Q: The target is an immunity protein from Leuconostoc, or possibly one domain of it: MRSAIKWYTGGQERGKAALELLTQLRQQVDGAEYVALQEILASYFKEIKTETGSIPLILSRMNLDISRVMINNHIVLPSDAQKTLKKLTELSQIRYGY

The starting antibody Fv is: VH: QVQLQESGPGLVKPSETLSLTCTVSGGSIDSYYKIWGWIRQPPGKGLEWIGSILGILGALYNPSLKSRVTISVDTSKNQFSLKMNSMTAADTAVYYCARLDPYADPDSNRTTGYYIAYWGQGTLVTVSS VL: QSALTQPPSVSGAPGQRVAISCTGSSANIGASDVVHWYQQLPRTAPKLLIYGNNNRPSGVPDRFSGSQSGTSASLVITGLQPEDEADYFCQSYDFSTASGVFGTGTKVTVL

Computed backbone of the complex, before any changes:
Amino acid sequence: MRSAIKWYTGGQERGKAALELLTQLRQQVDGAEYVALQEILASYFKEIKTETGSIPLILSRMNLDISRVMINNHIVLPSDAQKTLKKLTELSQIRYGY
Amino acid sequence: QVQLQESGPGLVKPSETLSLTCTVSGGSIDSYYKIWGWIRQPPGKGLEWIGSILGILGALYNPSLKSRVTISVDTSKNQFSLKMNSMTAADTAVYYCARLDPYADPDSNRTTGYYIAYWGQGTLVTVSS
Amino acid sequence: QSALTQPPSVSGAPGQRVAISCTGSSANIGASDVVHWYQQLPRTAPKLLIYGNNNRPSGVPDRFSGSQSGTSASLVITGLQPEDEADYFCQSYDFSTASGVFGTGTKVTVL
């Protein structure tokens, strides 16, 4: 049932999508200039995978930390990484139709 | 020094869409690495965060407004914009554009929110028939 | 719950000390452990006064200081001056709503 898919795909589906995008993003950013970003991505991958807290709250904090790390380190991403990161940050904006 | 200036209509009819633009001067808007936001203040009342755009990270919105707000950036004009649909009298306020800076907790070295480093001058938007 | 609680007004004579409380919840101040403060002079835009609990940007006198504990924070003005008459707003981040949250505002009157 369509409504059941929406309800069952809430935090768990968002978490799965985030792990896939984090894996993809970590592969797309290689080099010494990305070390700080890689550390944050790895930390959030572990936190999301272990489900130690609310997935929406974890994603909200992740967006803040990625923003800070990119600003503070003047990070310039390859174009494929930019697209992946945009999808990742938009995950916190997904609305579930209940 | 970075300066922000709002522009747009001062009067909007009920049910119509507000469109505001913030022009950034004294610095280049960078669609990837700067955080730009909108805040409003009803006359004689407090401040309400509307939303922010985090370059390539996308936009984050106040949940109470999220269904009718869009924030976008135009780097070629050194501007960012607010659109707010379905305006009502309750939306009458001074609207501020802003640059937001992330703040990291020194103990955890994790980001714990944003603060408003620079405010625009503000523009009054009145919603009236 | 969308606003942090501040007293509506406080007052003091020139040279005196005033304090402004800011009370939130475990979802905002209690989760972030961080509060920022803005000063809004009459008919002007707000300006950053204190960030990260007690950091003063350039140009803010050292008579302004802040602190945070638990779900609450405080802004203290020592040696109160006539130009300190303004509205003061605290601000934190609410992790449950993923949005910034402001205090209700406090008018400081210099007697």

A: All structures and binding effects here are computed estimates that experiments would have to confirm.

Q: Numbering each chain sequentially, what do Y33W and I35T do in CDR-H1 of the heavy chain (HC)?

A: Predicted binding is essentially unchanged. One aromatic side chain grows, and a hydrophobic one becomes smaller and polar. Neither the start nor this mutant settles reliably on the target, so no contacts can be assigned. The start remains the working design.

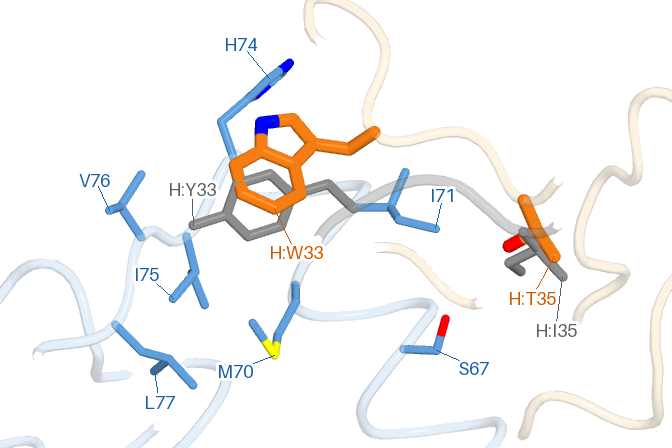
HC Y33W and I35T with target Met70, Ile71 and His74, showing old side chains in gray, new ones in orange and target residues in blue. In every panel, a dashed line is a polar contact in that particular model; the text follows the consensus of the predictions, so the two can differ.

Q: What about HC Y33M with I35Y?

A: This pair also leaves predicted binding about the same. Position 33 trades its ring for a flexible chain while position 35 gains a ring, but the docking stays uncertain. Neither is kept.

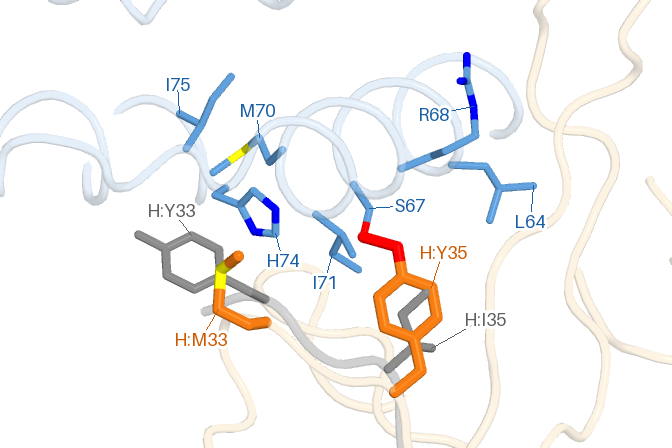
HC Y33M and I35Y with target Ser67, Ile71 and His74.

Q: And HC Y32N with Y93V in the light chain (LC)?

A: Predicted binding hardly moves. CDR-H1 and CDR-L3 each give up a tyrosine for something smaller, yet without a dependable pose this says little about either ring. The working design stands.

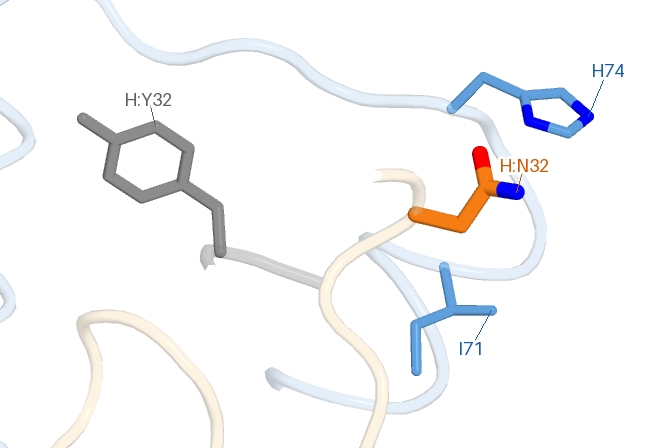
HC Y32N with target Ile71 and His74, the old binder overlaid on the new pose.

Q: How does HC Y33F with L54R fare?

A: It is predicted to weaken binding and is dropped. CDR-H1 loses a hydroxyl, and CDR-H2 takes a positive charge in place of a hydrophobic side chain. The placement is too uncertain to show which matters.

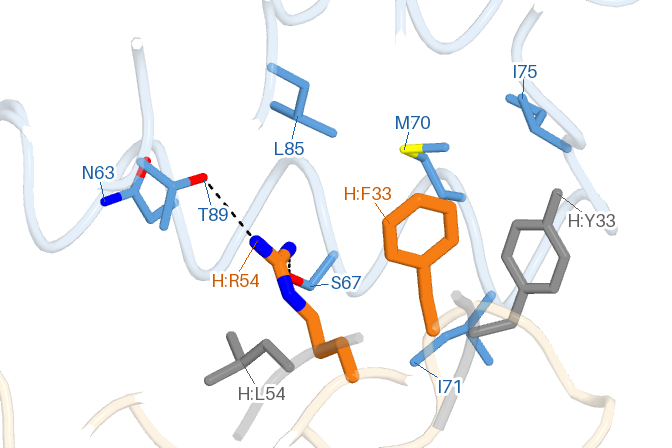
HC Y33F and L54R with target Ser67, Met70 and Ile71.

Q: What happens with HC R110P and LC S96T?

A: Predicted binding is reduced, so both are discarded. Proline removes a charge and restricts the CDR-H3 backbone, while threonine adds a methyl group to CDR-L3. There are no trustworthy contacts to explain the decline.

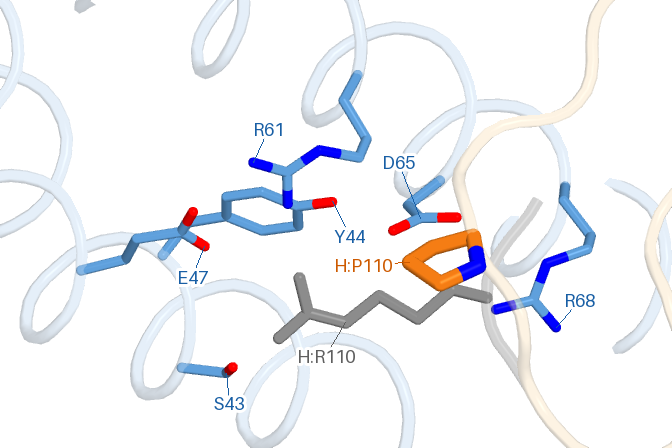
HC R110P with target Arg61, Asp65 and Arg68.

Q: What do HC Y33D and LC S96N do?

A: They make no real difference to predicted binding. Where the start has no defined contacts, HC Asp33 grazes target Ile71 and His74, and LC Asn96 brushes target Leu57. These short polar side chains probably offer too little surface to hold on, and they are not adopted.

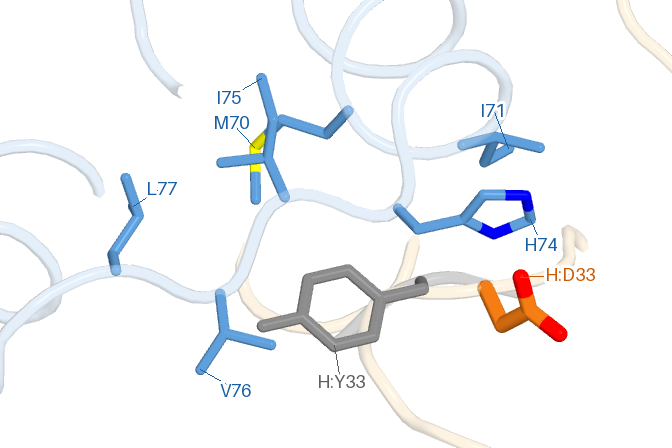
HC Y33D with target Ile71, His74 and Ile75.

Q: What if HC I35Y is paired with HC T111H?

A: That is predicted to weaken binding, and the working design stays. Both mutations put rings in place of branched side chains, in CDR-H1 and CDR-H3. I35Y appeared earlier in a neutral pair, but the different partner and unresolved pose prevent blaming the histidine alone.

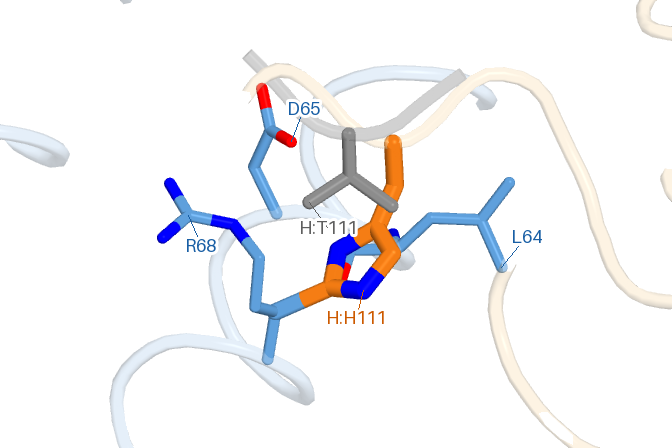
HC T111H with target Leu64, Asp65 and Arg68.

Q: And HC L57I with N109K?

A: Predicted binding stays about level. A branch moves within a hydrophobic CDR-H2 side chain and CDR-H3 gains a positive charge, but no clear interface emerges. Neither is carried forward.

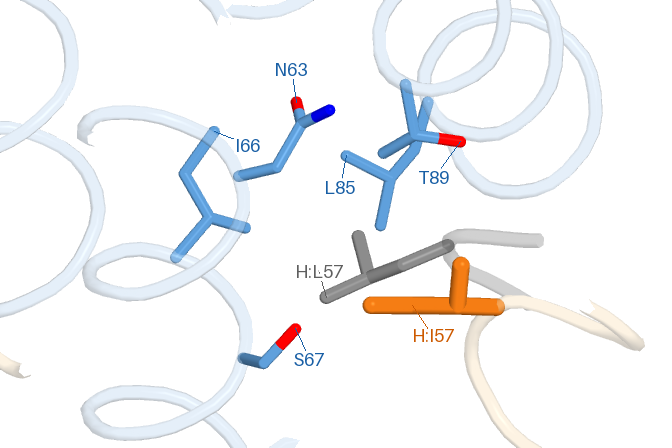
HC L57I with target Ile66, Ser67 and Leu85.

Q: What is the effect of HC I35K and I56S?

A: Predicted binding falls, and the pair is set aside. Isoleucines in CDR-H1 and CDR-H2 become charged and polar, respectively. Losing hydrophobic surface may be the cost, though the docking is too doubtful to confirm it.

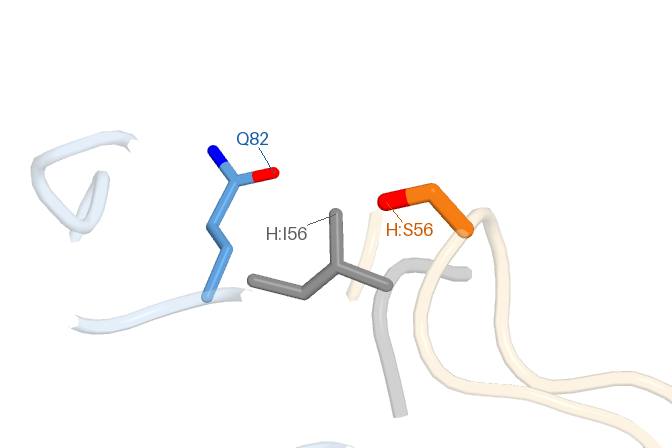
HC I56S with target Gln82, the old binder overlaid on the new pose.

Q: How about HC L60R with T111L?

A: These are predicted to weaken binding and are not kept. CDR-H2 swaps a leucine for a charge, and CDR-H3 loses a hydroxyl that can form hydrogen bonds. With no settled pose, the cause remains open.

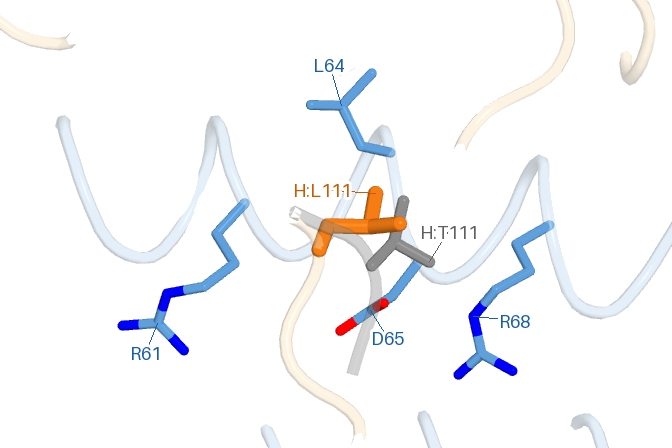
HC T111L with target Leu64, Asp65 and Arg68.

Q: What comes of HC Y33E and I56W?

A: Predicted binding is roughly unchanged. An acid in CDR-H1 and a bulky ring in CDR-H2 still leave the antibody's position undefined, so the start remains the working design.

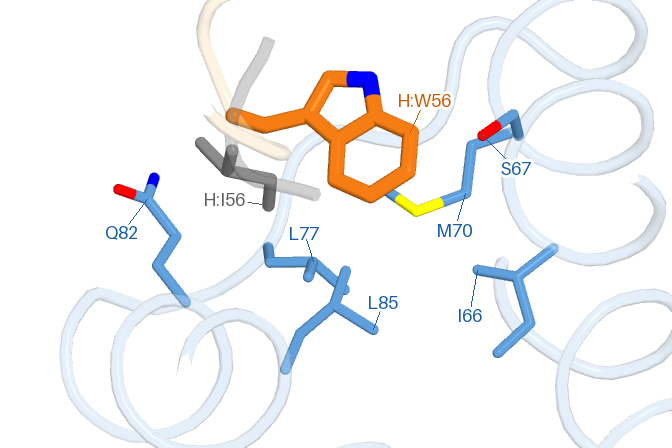
HC I56W with target Met70, Gln82 and Leu85.

Q: What about HC P102L and A104F?

A: Predicted binding is greatly improved, and this becomes the working design. The old proline and alanine in CDR-H3 had no reliable contacts. Now HC Leu102 rests against Ser67 and Arg68 on a target helix, and HC Phe104 also lies against Arg68.

Although arginine is charged, its hydrocarbon stem and flat tip offer good surfaces for aliphatic and aromatic side chains. The larger residues plausibly anchor the loop there, and removing proline may also free its backbone. The mutations arrive together, so they share the credit.

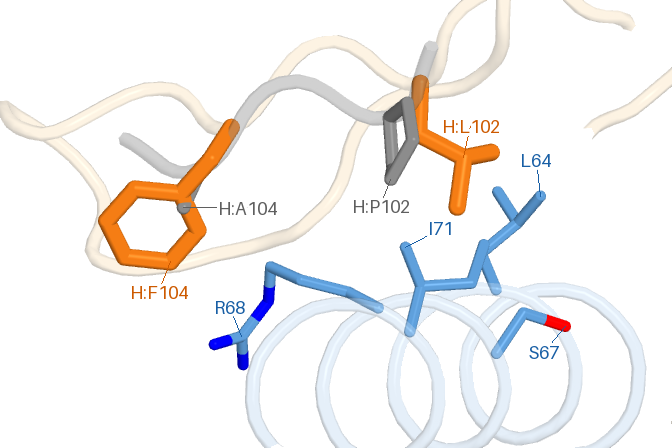
HC P102L and A104F with target Ser67 and Arg68.

Q: On that background, what do HC L57M and R110Y do?

A: They are predicted to strengthen binding, and both join the working design. In CDR-H2, HC Leu57 lay against target Ser67, Leu85 and Thr89. Methionine keeps Ser67 and Leu85 but trades Thr89 for Ile66, so its flexible chain may fit this partly hydrophobic patch better.

In CDR-H3, HC Arg110 pressed against target Arg61, bringing positive charges together. Tyrosine keeps the packing without the like charge. Relief of repulsion is a reasonable explanation, though neither mutation is tested alone. The earlier R110P also removed the charge, but with a backbone constraint and in a design lacking a defined pose.

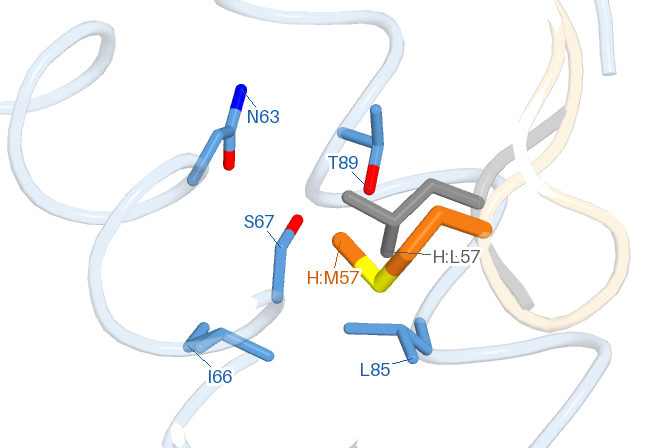
HC L57M with target Ile66, Ser67, Leu85 and Thr89.

Q: And HC T112S with LC Y93D?

A: Predicted binding is about the same, so neither is kept. HC position 112 only skims target Leu64, whether threonine or serine. LC Tyr93 sits firmly against that leucine, whereas the short, charged aspartate hardly reaches it.

The antibody also shifts. HC Thr111 loses its packing on target Leu64 and its hydrogen bonds to Asp65. Meanwhile HC Tyr32 meets target Gln82, the HC Gly55 backbone hydrogen-bonds to that glutamine, and HC Ile56 reaches target Leu77. Gains and losses may roughly cancel.

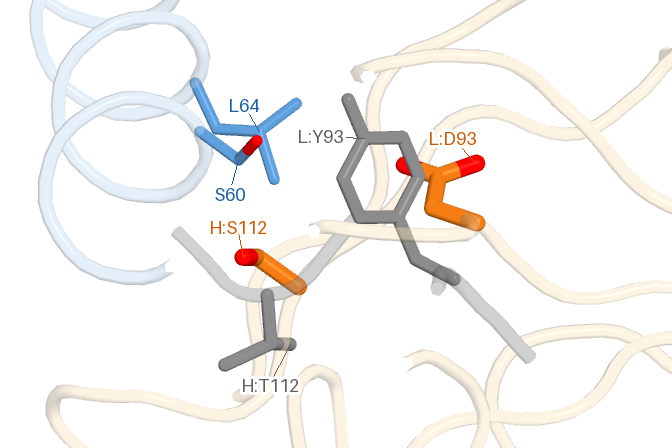
LC Y93D and HC T112S with target Ser60 and Leu64.

Q: What do LC S96I and T97L do in CDR-L3?

A: Predicted binding is improved, and both enter the working design. LC Ser96 made only glancing contact with target Leu57, while isoleucine packs against it, a natural match of hydrophobic side chains. LC Thr97 had no consistent partner, but LC Leu97 forms a backbone hydrogen bond to target Arg95.

Because that bond uses the backbone, the leucine side chain may act indirectly, through loop position. The HC Ile56 backbone also gains a hydrogen bond to target Gln82, so the benefit may be spread across the interface.

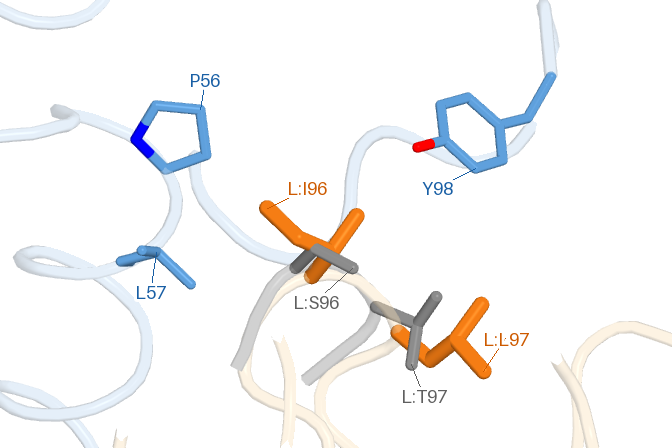
LC S96I and T97L with target Pro56, Leu57 and Tyr98.

Q: How does HC Y33M with Y110F fare?

A: This mutant is predicted to weaken binding and is dropped. HC Tyr33 packs against His74 and Ile75 in a target loop and hydrogen-bonds to their backbone. Methionine retains only the packing on His74. HC Phe110 still lies against target Arg61, as tyrosine did.

Elsewhere, HC Leu54 leaves target Ile71, HC Pro63 leaves target Arg95, and the HC Ile56 bond to target Gln82 disappears, although HC Lys66 picks up target Gln93. The contacts point toward position 33 without isolating it. Y33M appeared in a neutral pair earlier, perhaps because there was no stable interface to disturb.

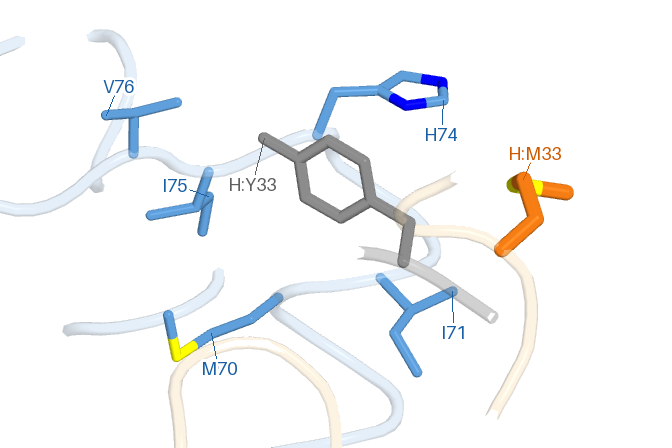
HC Y33M with target Ile71, His74 and Ile75.

Q: What about HC L60S and LC F95Y?

A: Predicted binding is effectively unchanged, and the working design stands. HC Leu60 in CDR-H2 touches target Gln93, a contact the smaller serine gives up. LC Phe95 in CDR-L3 spreads over target Leu57, Ser60, Arg61 and Leu64, with a backbone hydrogen bond to Ser60. Tyrosine preserves all of this except the Leu64 contact. The lost contacts seem to be minor, and either ring appears to suit this surface.

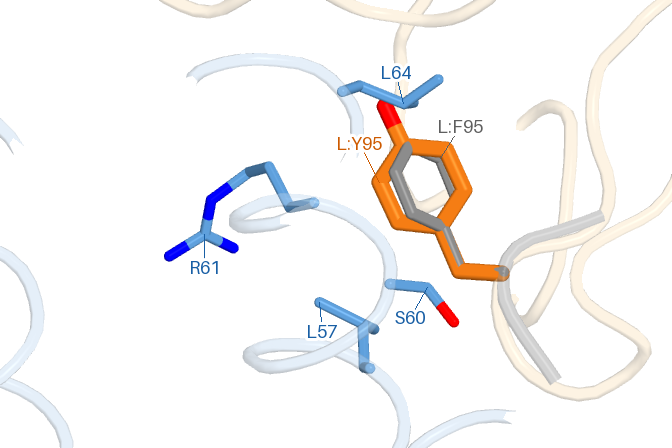
LC F95Y with target Leu57, Ser60, Arg61 and Leu64.

Q: And HC Y33T with LC F95I?

A: Predicted binding is sharply reduced, and both are discarded. HC Thr33 has a hydroxyl but lacks tyrosine's reach, losing target His74 and Ile75 and merely brushing Ile71. LC Ile95 keeps only target Leu57, giving up the rest of the ring's packing and the hydrogen bond to Ser60.

The losses spread: LC Ile96 leaves target Leu57, HC Leu54 leaves target Ile71, and HC Ile56 loses its bond to target Gln82 while gaining contact with Leu85. Removing aromatic anchors from both chains probably loosens the whole fit, though their shares cannot be separated.

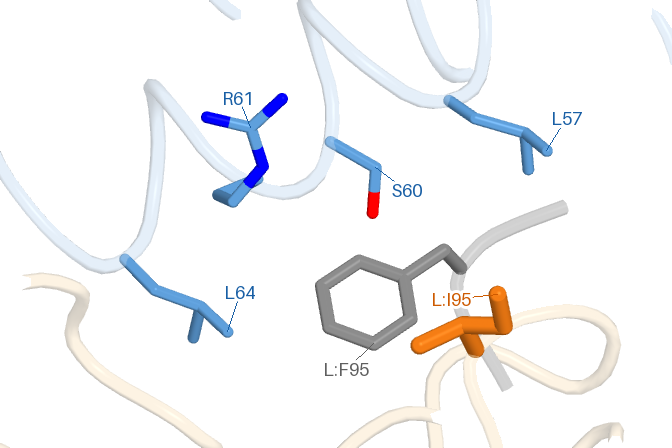
LC F95I with target Leu57, Ser60, Arg61 and Leu64.

Q: Which design is best overall?

A: The one carrying HC L57M, P102L, A104F and R110Y with LC S96I and T97L. Its predicted binding is greatly improved over the start, and its modelled interface is well defined: VH: QVQLQESGPGLVKPSETLSLTCTVSGGSIDSYYKIWGWIRQPPGKGLEWIGSILGIMGALYNPSLKSRVTISVDTSKNQFSLKMNSMTAADTAVYYCARLDLYFDPDSNYTTGYYIAYWGQGTLVTVSS VL: QSALTQPPSVSGAPGQRVAISCTGSSANIGASDVVHWYQQLPRTAPKLLIYGNNNRPSGVPDRFSGSQSGTSASLVITGLQPEDEADYFCQSYDFILASGVFGTGTKVTVL

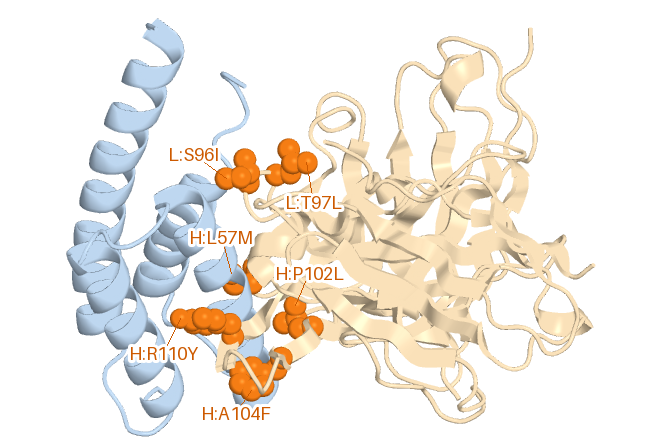
The final complex, with the target pale blue, the binder pale orange and side chains that differ from the start as orange spheres.

Q: What does this target want from a binder?

A: The predictions favor large, uncharged side chains along the helical face from target Leu57 to Ile71. In CDR-H3, that means leucine at HC 102 and phenylalanine at HC 104 against target Arg68, and a neutral ring at HC 110 against target Arg61. Between those target residues, HC Thr111 adds polar contact, hydrogen-bonding to Asp65 and Arg68.

They also favor an aromatic ring at LC 95 and hydrophobic bulk at LC 96 around target Leu57, with the LC Leu97 backbone bonding to target Arg95. HC Met57 suits target Ile66 and Leu85, while HC Ile35, Leu54 and Ile56 cover target Met70 and Ile71. At HC 33, tyrosine supplies both packing and a hydroxyl that can reach the backbone of target His74 and Ile75.

The changes to avoid appear to be a positive charge beside target Arg61 and the loss of the rings at HC 33 and LC 95. Since every mutant carries a pair of mutations, these preferences at single positions remain inferences.